Substitutions in a minibinder against a bacterial solute-binding protein

The target, a solute-binding protein family 3/N-terminal domain-containing protein: MKRLTGRSATIFAAVLLIAGCDRLPRDSAGALKKIESERQVRVGVAEHEPWVRWEGDRATGLEPELIEQWAQTLGARIVWRRDSVAELVKALHRREIDVLAAGLEETTPYAPEVAASQPYLEAPDREGKKTPRVIAATQGESALLFSLDRFLGQQDEAKLSQRLHELSQPAP

The starting binder, 72 residues with four helices: SFEELQNRDYSLEELQEIFKELKKEYKKQKKEGKLSKKQIKEIKRFKKKFKKTKSKLNKKDNLARIYLLLSE

Computed backbone of the complex, before any changes:
Amino acid sequence: MKRLTGRSATIFAAVLLIAGCDRLPRDSAGALKKIESERQVRVGVAEHEPWVRWEGDRATGLEPELIEQWAQTLGARIVWRRDSVAELVKALHRREIDVLAAGLEETTPYAPEVAASQPYLEAPDREGKKTPRVIAATQGESALLFSLDRFLGQQDEAKLSQRLHELSQPAP
Amino acid sequence: SFEELQNRDYSLEELQEIFKELKKEYKKQKKEGKLSKKQIKEIKRFKKKFKKTKSKLNKKDNLARIYLLLSE
Repeated sequence: MKRLTGRSATIFAAVLLIAGCDRLPRDSAGALKKIESERQVRVGVAEHEPWVRWEGDRATGLEPELIEQWAQTLGARIVWRRDSVAELVKALHRREIDVLAAGLEETTPYAPEVAASQPYLEAPDREGKKTPRVIAATQGESALLFSLDRFLGQQDEAKLSQRLHELSQPAP
Repeated sequence: SFEELQNRDYSLEELQEIFKELKKEYKKQKKEGKLSKKQIKEIKRFKKKFKKTKSKLNKKDNLARIYLLLSE
């Protein structure tokens, strides 16, 4: 290995640099390009009304509404998965989902383990304190994260606040 | 390039060097009046996030955010 490490490591390193993830014949797009080419985005949700409600086989609520609009800008349909936040964070790490929506606060304990979007809305927590809310994506998928940031940053915060209020109202 | 930033596994030292170069470019563009108030606010936020996170992947993501804003 030492002789191979000297010459083979140099050759291996040169091959890796030439063939790096974005330069491999079949790899190179990253998650966002894959979503766009496959026309599919995988979204994990954890129930957290009125942010996310699970209704059998699909998600509703403020964040699914936003994510549906964002996915539409990518030409992608959504594949929903419901689980706990803890399991969804693992799914992000395993690249089984692309996005996690759970009404997460910017201060979520999972912040070190996810790529959190820019805050898109200030909204009350359980104690009534307004906190910034984020949607999470796979760490290291920077183009995906930036796409989500740009979409969320284009939204009218006053309209989102009103929609959240409407979704919080009990039925008449 | 942005694709190289996105897909390469960086050491913390390499991330810090990239950060230094992006700060130089940010200061240059700001001085030249090429950045909107919104862009300045966002870049400042991403610089702060880069410094605070211990996650290499989050550091890389925040550098990519700065890079993309400076490349617009």

The site mixes exposed backbone around target Ala111 to Ala116 and Gly140 with hydrophobic Leu145 and Phe146 and charged Asp149 and Arg150. Binder helix 4 lies along it, flanked by helices 1 and 3. All structures and binding changes here are computed, not measured. Each variant is built on the best design so far, the incumbent, and compared with it.

1. The variant with glycine in place of Arg8 and methionine in place of Glu42 is predicted to gain affinity. Loop position 8 has no stable target contact before or after, while Met42 on helix 3 just reaches target Gln118. The binder repositions, and its Gln6 gains packing and a backbone hydrogen bond at target Ser142. That may explain the gain, though neither substitution is isolated. Both are carried forward.

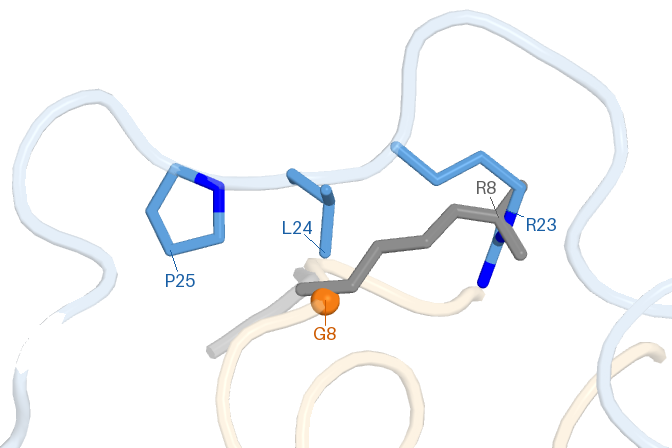
Glycine in place of Arg8 near target Arg23, Leu24 and Pro25, with the old binder overlaid on the new pose (old residue gray, new orange, target blue). Throughout, dashed lines are the polar contacts of just the one model drawn; the description keeps to bonds found in a majority of the models.

2. For predicted binding, glutamate in place of Gln6, valine in place of Lys38, isoleucine in place of Leu57 and asparagine in place of Ser71 are together beneficial. Glu6 keeps the hydrogen bonds to the backbone of target Ser142 and Ala143, despite the like charge of nearby Glu141. Ile57 still rests on target Gln139, Val38 grazes target Arg150, and position 71 stays unengaged. Binder Phe46 leaves target Gln118, but Met42 now lies against target Arg150 and Lys49 bonds to the backbone of target Ser117, which may help. This variant becomes the incumbent.

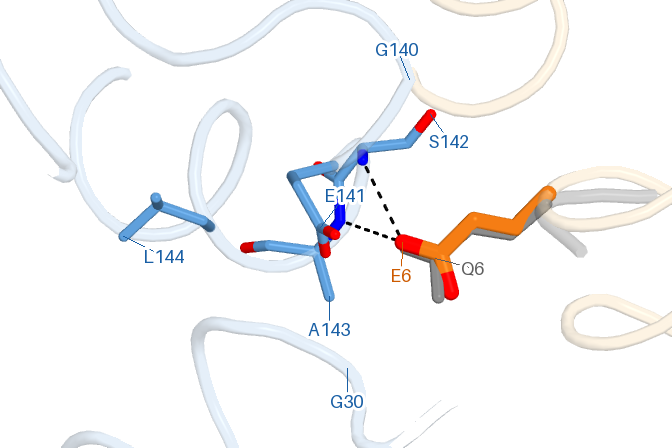
Glutamate in place of Gln6, beside target Glu141, Ser142 and Ala143.

3. Glutamine in place of Glu4, methionine in place of Leu22, lysine in place of Arg45 and phenylalanine in place of Leu69 yield a binder modelled to grip far less firmly. Position 45 trades packing against target Gln118 and Pro119 for a hydrogen bond to Gln118. Phe69 still meets target Phe146, but the binder moves, losing contacts with target Ile11 and Ala14. The bulkier ring may be displacing helix 4. The incumbent stays.

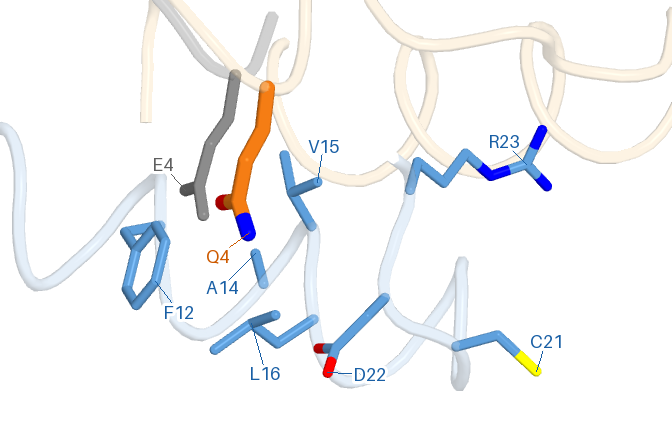
Glutamine in place of Glu4, with target Ala14, Val15 and Arg23.

4. Alanine in place of Glu4 and phenylalanine in place of Tyr10 are expected to leave affinity about intact. Ala4 meets target Leu17, while binder residues 10 and 18 release target Ile11 and binder Ser1 loses its backbone bond to target Ala14. Those contacts therefore look dispensable or replaceable. Neither substitution is kept.

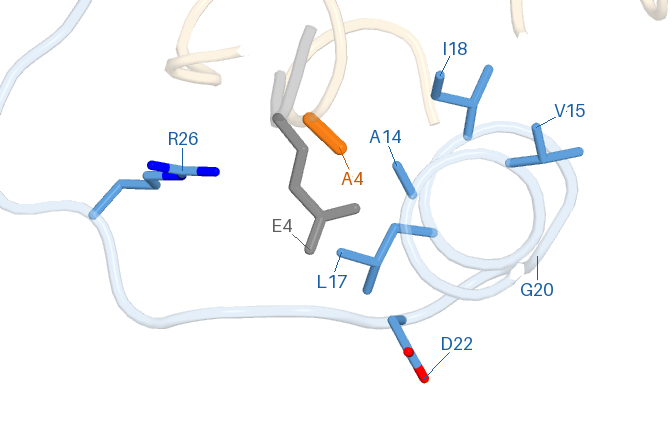
Alanine in place of Glu4, with target Ala14 and Leu17.

5. With tyrosine in place of Arg45 and alanine in place of Lys49, the computed result is near parity with the incumbent. Tyr45 preserves the packing against target Gln118 and Pro119, as a flat ring can, and adds a hydrogen bond to target Glu106. Ala49 cannot bond to target Ser117 as lysine does. The changes may cancel, or both may matter little. The incumbent stays.

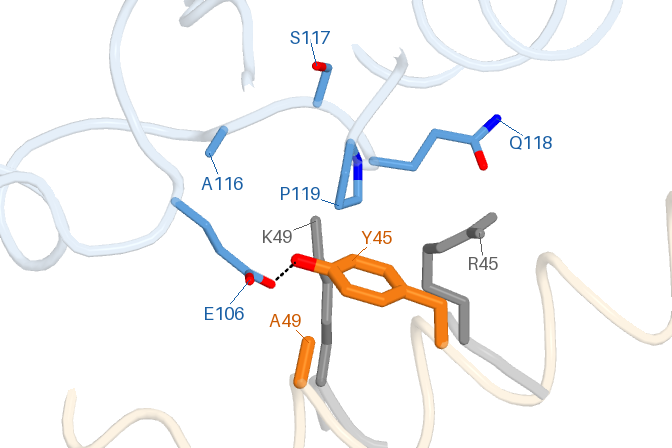
Tyrosine in place of Arg45 and alanine in place of Lys49, with target Glu106 and Ser117 to Pro119.

6. The variant with aspartate in place of Tyr10 and glutamine in place of Glu72 is predicted to lose affinity. Neutral Gln72 lies against target Phe146, giving up the salt bridge to Arg150. Asp10 leaves target Ile11, and binder Phe2 slips off target Ser142 and Ala143. Since variant 4 tolerates losing Tyr10, the salt bridge and Phe2 packing are likelier causes.

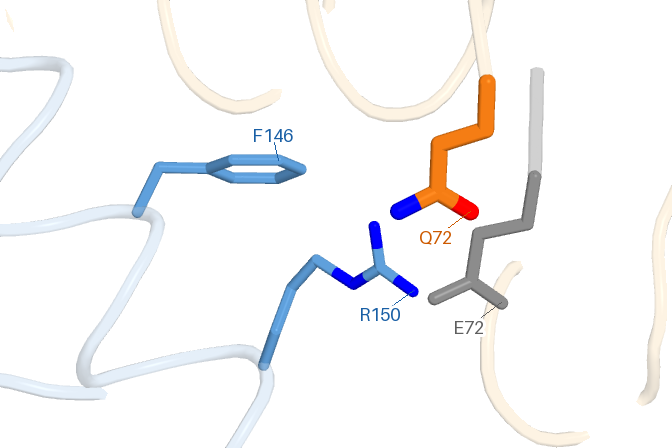
Glutamine in place of Glu72, with target Phe146 and Arg150.

7. For modelled binding, histidine in place of Glu4, valine in place of Glu14, tryptophan in place of Val38 and asparagine in place of Phe46 are strongly detrimental. The smaller Asn46 loses the ring's contact with target Asp149, Val14 only skims target Ile11, and binder Phe2 is dislodged. Packing of Trp38 against target Arg150 and new salt bridges to target Arg7 and Glu106 apparently cannot compensate.

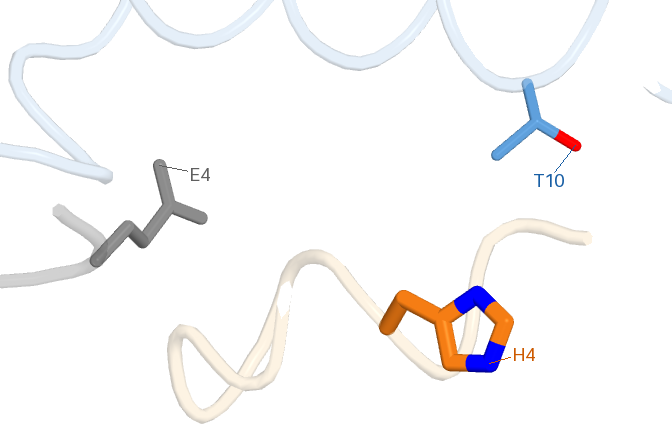
Histidine in place of Glu4 near target Thr10, with the old binder overlaid on the new pose.

8. Aspartate in place of Asn7, tryptophan in place of Gly8, glutamate in place of Arg65 and aspartate in place of Glu72 yield a binder predicted to hold far less firmly. No reliable pose emerges, so the new contacts are unknown. In the incumbent, Arg65 bonds to the backbone of target Ala116, lies across Leu145 and Phe146, and pairs with Asp149. Glutamate would probably forfeit that bonding and repel Asp149.

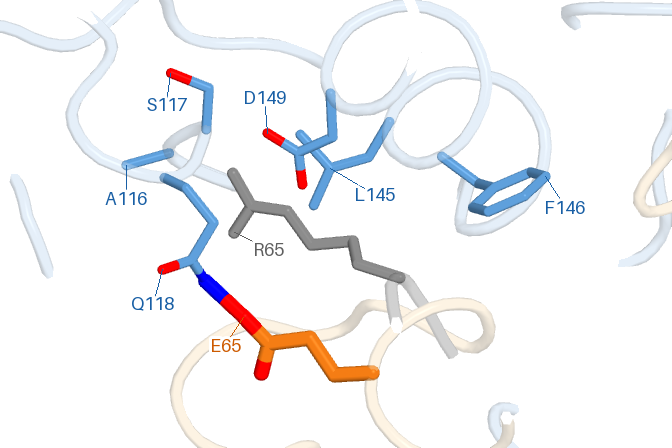
Glutamate in place of Arg65, with target Ala116, Leu145, Phe146 and Asp149.

9. Methionine in place of Phe2, leucine in place of Gly8, lysine in place of Tyr10 and valine in place of Ile18 are expected to lower affinity. Met2, Leu8 and Lys10 make no lasting contact, and binder Glu6 loses its bond to target Ser142. The shorter Val18 exchanges target Ile11, Phe12 and Val15 for target Ile18. Poorer packing by helices 1 and 2 is a plausible cause.

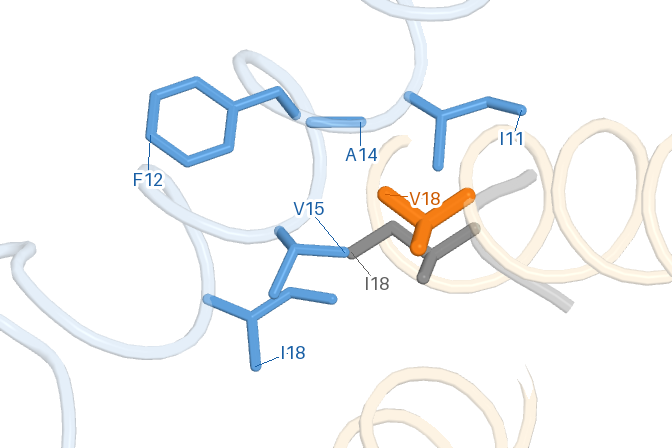
Valine in place of binder Ile18, with target Ile11, Phe12, Val15 and Ile18.

10. With glutamate in place of Asp9, phenylalanine in place of Tyr10, phenylalanine in place of Met42 and methionine in place of Lys47, the computed result is a loss. Flexible Met42 lies along target Asp149 and Arg150, whereas the rigid ring sits on Gln118 in a shifted pose, perhaps a poorer fit. Phe10 moves to target Ala19, Glu9 brushes target Arg23, and position 47 remains out of contact.

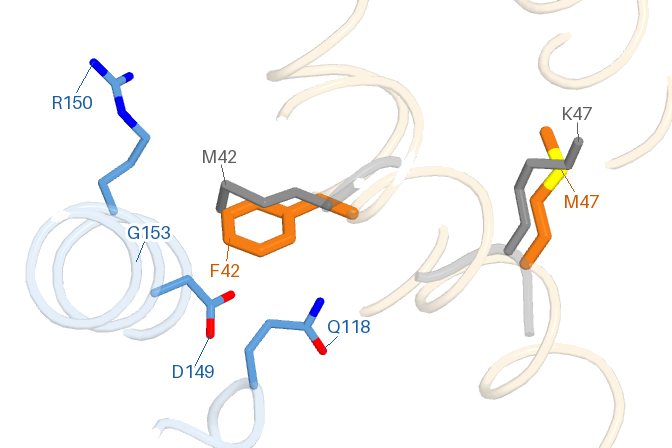
Phenylalanine in place of Met42 and methionine in place of Lys47, with target Gln118, Asp149 and Arg150.

11. The variant with tryptophan in place of Glu21 and asparagine in place of Tyr67 is predicted to lose much affinity. Trp21 keeps target Phe12 but loses Leu16, and Asn67 moves from target Val15 to Leu24. A small polar amide is likely a poor cover for that hydrophobic helix. Binder Glu6 also leaves target Ser142, so the cost may be spread widely.

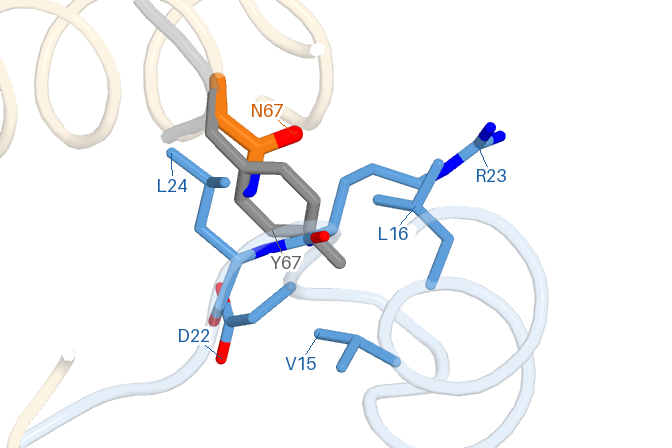
Asparagine in place of Tyr67, with target Val15, Leu16 and Leu24.

12. As far as predicted binding goes, serine in place of Asn58 and glutamate in place of Asp61 are severely detrimental. On helix 4, Asn58 hydrogen-bonds to target Gln139 and the backbone of Ala111 and Val114; the shorter serine holds none of them. Asp61 bonds to target Ser142 and the Gly140 backbone, which glutamate merely brushes. Charge is unchanged, suggesting that side-chain length matters here.

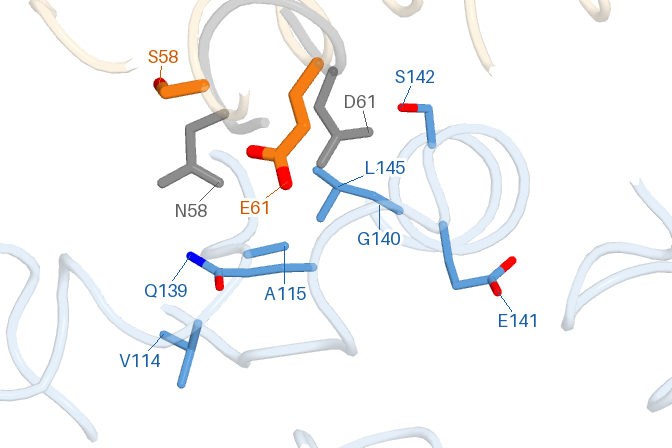
Glutamate in place of Asp61 and serine in place of Asn58, with target Val114, Gln139, Gly140 and Ser142.

13. Glutamine in place of Glu6, valine in place of Tyr10, glutamate in place of Ile18 and asparagine in place of Arg45 yield a weaker modelled grip. Binder positions 2, 6 and 10 disengage, and Asn45 scarcely reaches target Gln118 and Pro119. Glu18 loses target Ile11, Phe12 and Val15, a nonpolar patch that probably disfavors charge. Gln6 bonds well in variant 1, so it is a less likely cause.

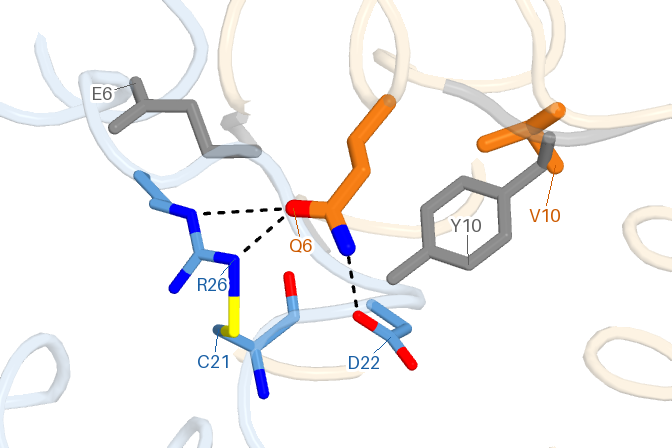
Glutamine in place of Glu6 and valine in place of Tyr10 near target Cys21, Asp22 and Arg26, with the old binder overlaid on the new pose.

14. Serine in place of Asn7, tyrosine in place of Leu22, histidine in place of Lys49 and isoleucine in place of Leu68 are expected to lower affinity sharply. His49 loses the bond to target Ser117, a loss tolerated in variant 5. Ile68 still meets target Phe146, and Ser7 and Tyr22 have no stable target partner. Binder Phe2 lifts away, but the contacts do not fully explain so large a drop.

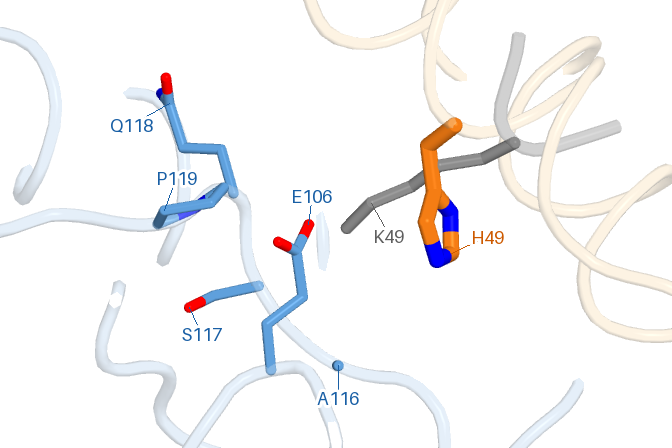
Histidine in place of Lys49, with target Glu106, Ser117 and Gln118.

15. With histidine in place of Glu6, leucine in place of Asn58, glutamate in place of Arg65 and lysine in place of Glu72, the computed result is a large loss. The binder cannot be placed with confidence. Leucine lacks asparagine's hydrogen-bonding amide, and the charge reversals at 65 and 72 would presumably turn attraction to target Asp149 and Arg150 into repulsion.

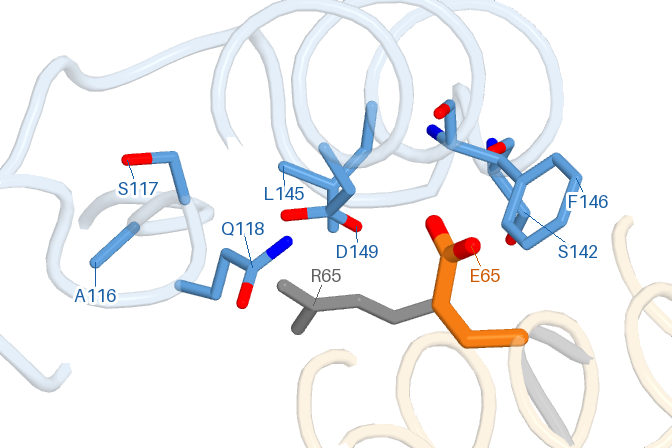
Glutamate in place of Arg65, overlaid on the earlier pose, with target Ala116, Phe146 and Asp149.

16. The variant with tyrosine in place of Glu6 and glutamine in place of Asp61 is predicted to bind far more weakly. Its pose is uncertain. Both original carboxylates accept hydrogen bonds from the target stretch Gly140 to Ala143, which larger, neutral side chains may fit poorly. Variant 12 also lengthens residue 61, though neither variant isolates that change.

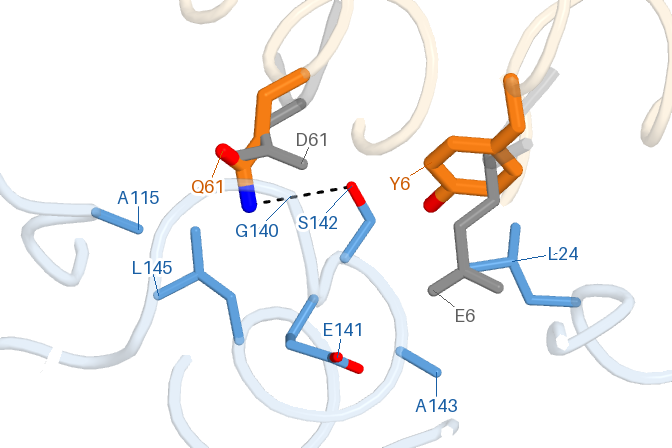
Tyrosine in place of Glu6 and glutamine in place of Asp61, with target Gly140 to Ala143.

The best design is variant 2, carrying Glu6, Gly8, Val38, Met42, Ile57 and Asn71. It has a confidently modelled interface and is predicted to bind far better than the start.

Its sequence: SFEELENGDYSLEELQEIFKELKKEYKKQKKEGKLSKVQIKMIKRFKKKFKKTKSKINKKDNLARIYLLLNE

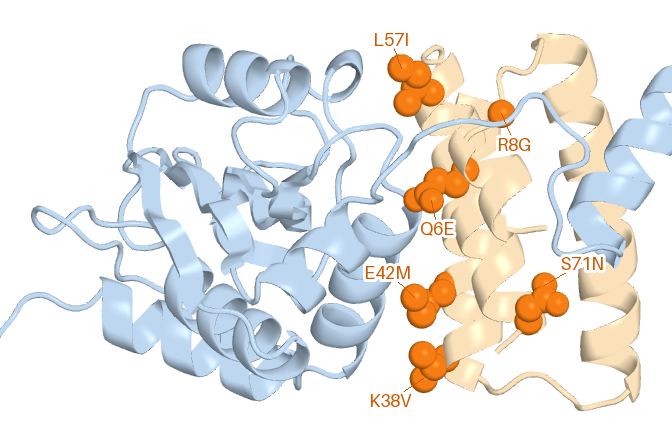
The final complex, with the target pale blue, the binder pale orange and the substituted side chains as orange spheres.

The predictions favor a binder anchored by helix 4: asparagine at 58 and a short carboxylate at 61 to bond with target backbone, arginine at 65 opposite target Asp149, leucines at 68 and 69 on target Phe146, and glutamate just beyond, at 72, opposite target Arg150. Around this core they favor Phe2 and a hydrogen-bond acceptor at 6 against target Ser142 and Ala143, flexible methionine at 42, Phe46 beside target Asp149, and arginine or tyrosine at 45 over target Gln118 and Pro119. Binder Ile18, Glu21 and Tyr67 cover the target's hydrophobic N-terminal helix, while positions 4, 10 and 49 appear more forgiving.

Because substitutions always come in groups, these preferences are inferences. The predictions disfavor reversing the charge at 65 or removing it at 72, altering side-chain length at 58 and 61, and replacing the packing residues at 18, 46 and 67 with charged or small polar ones.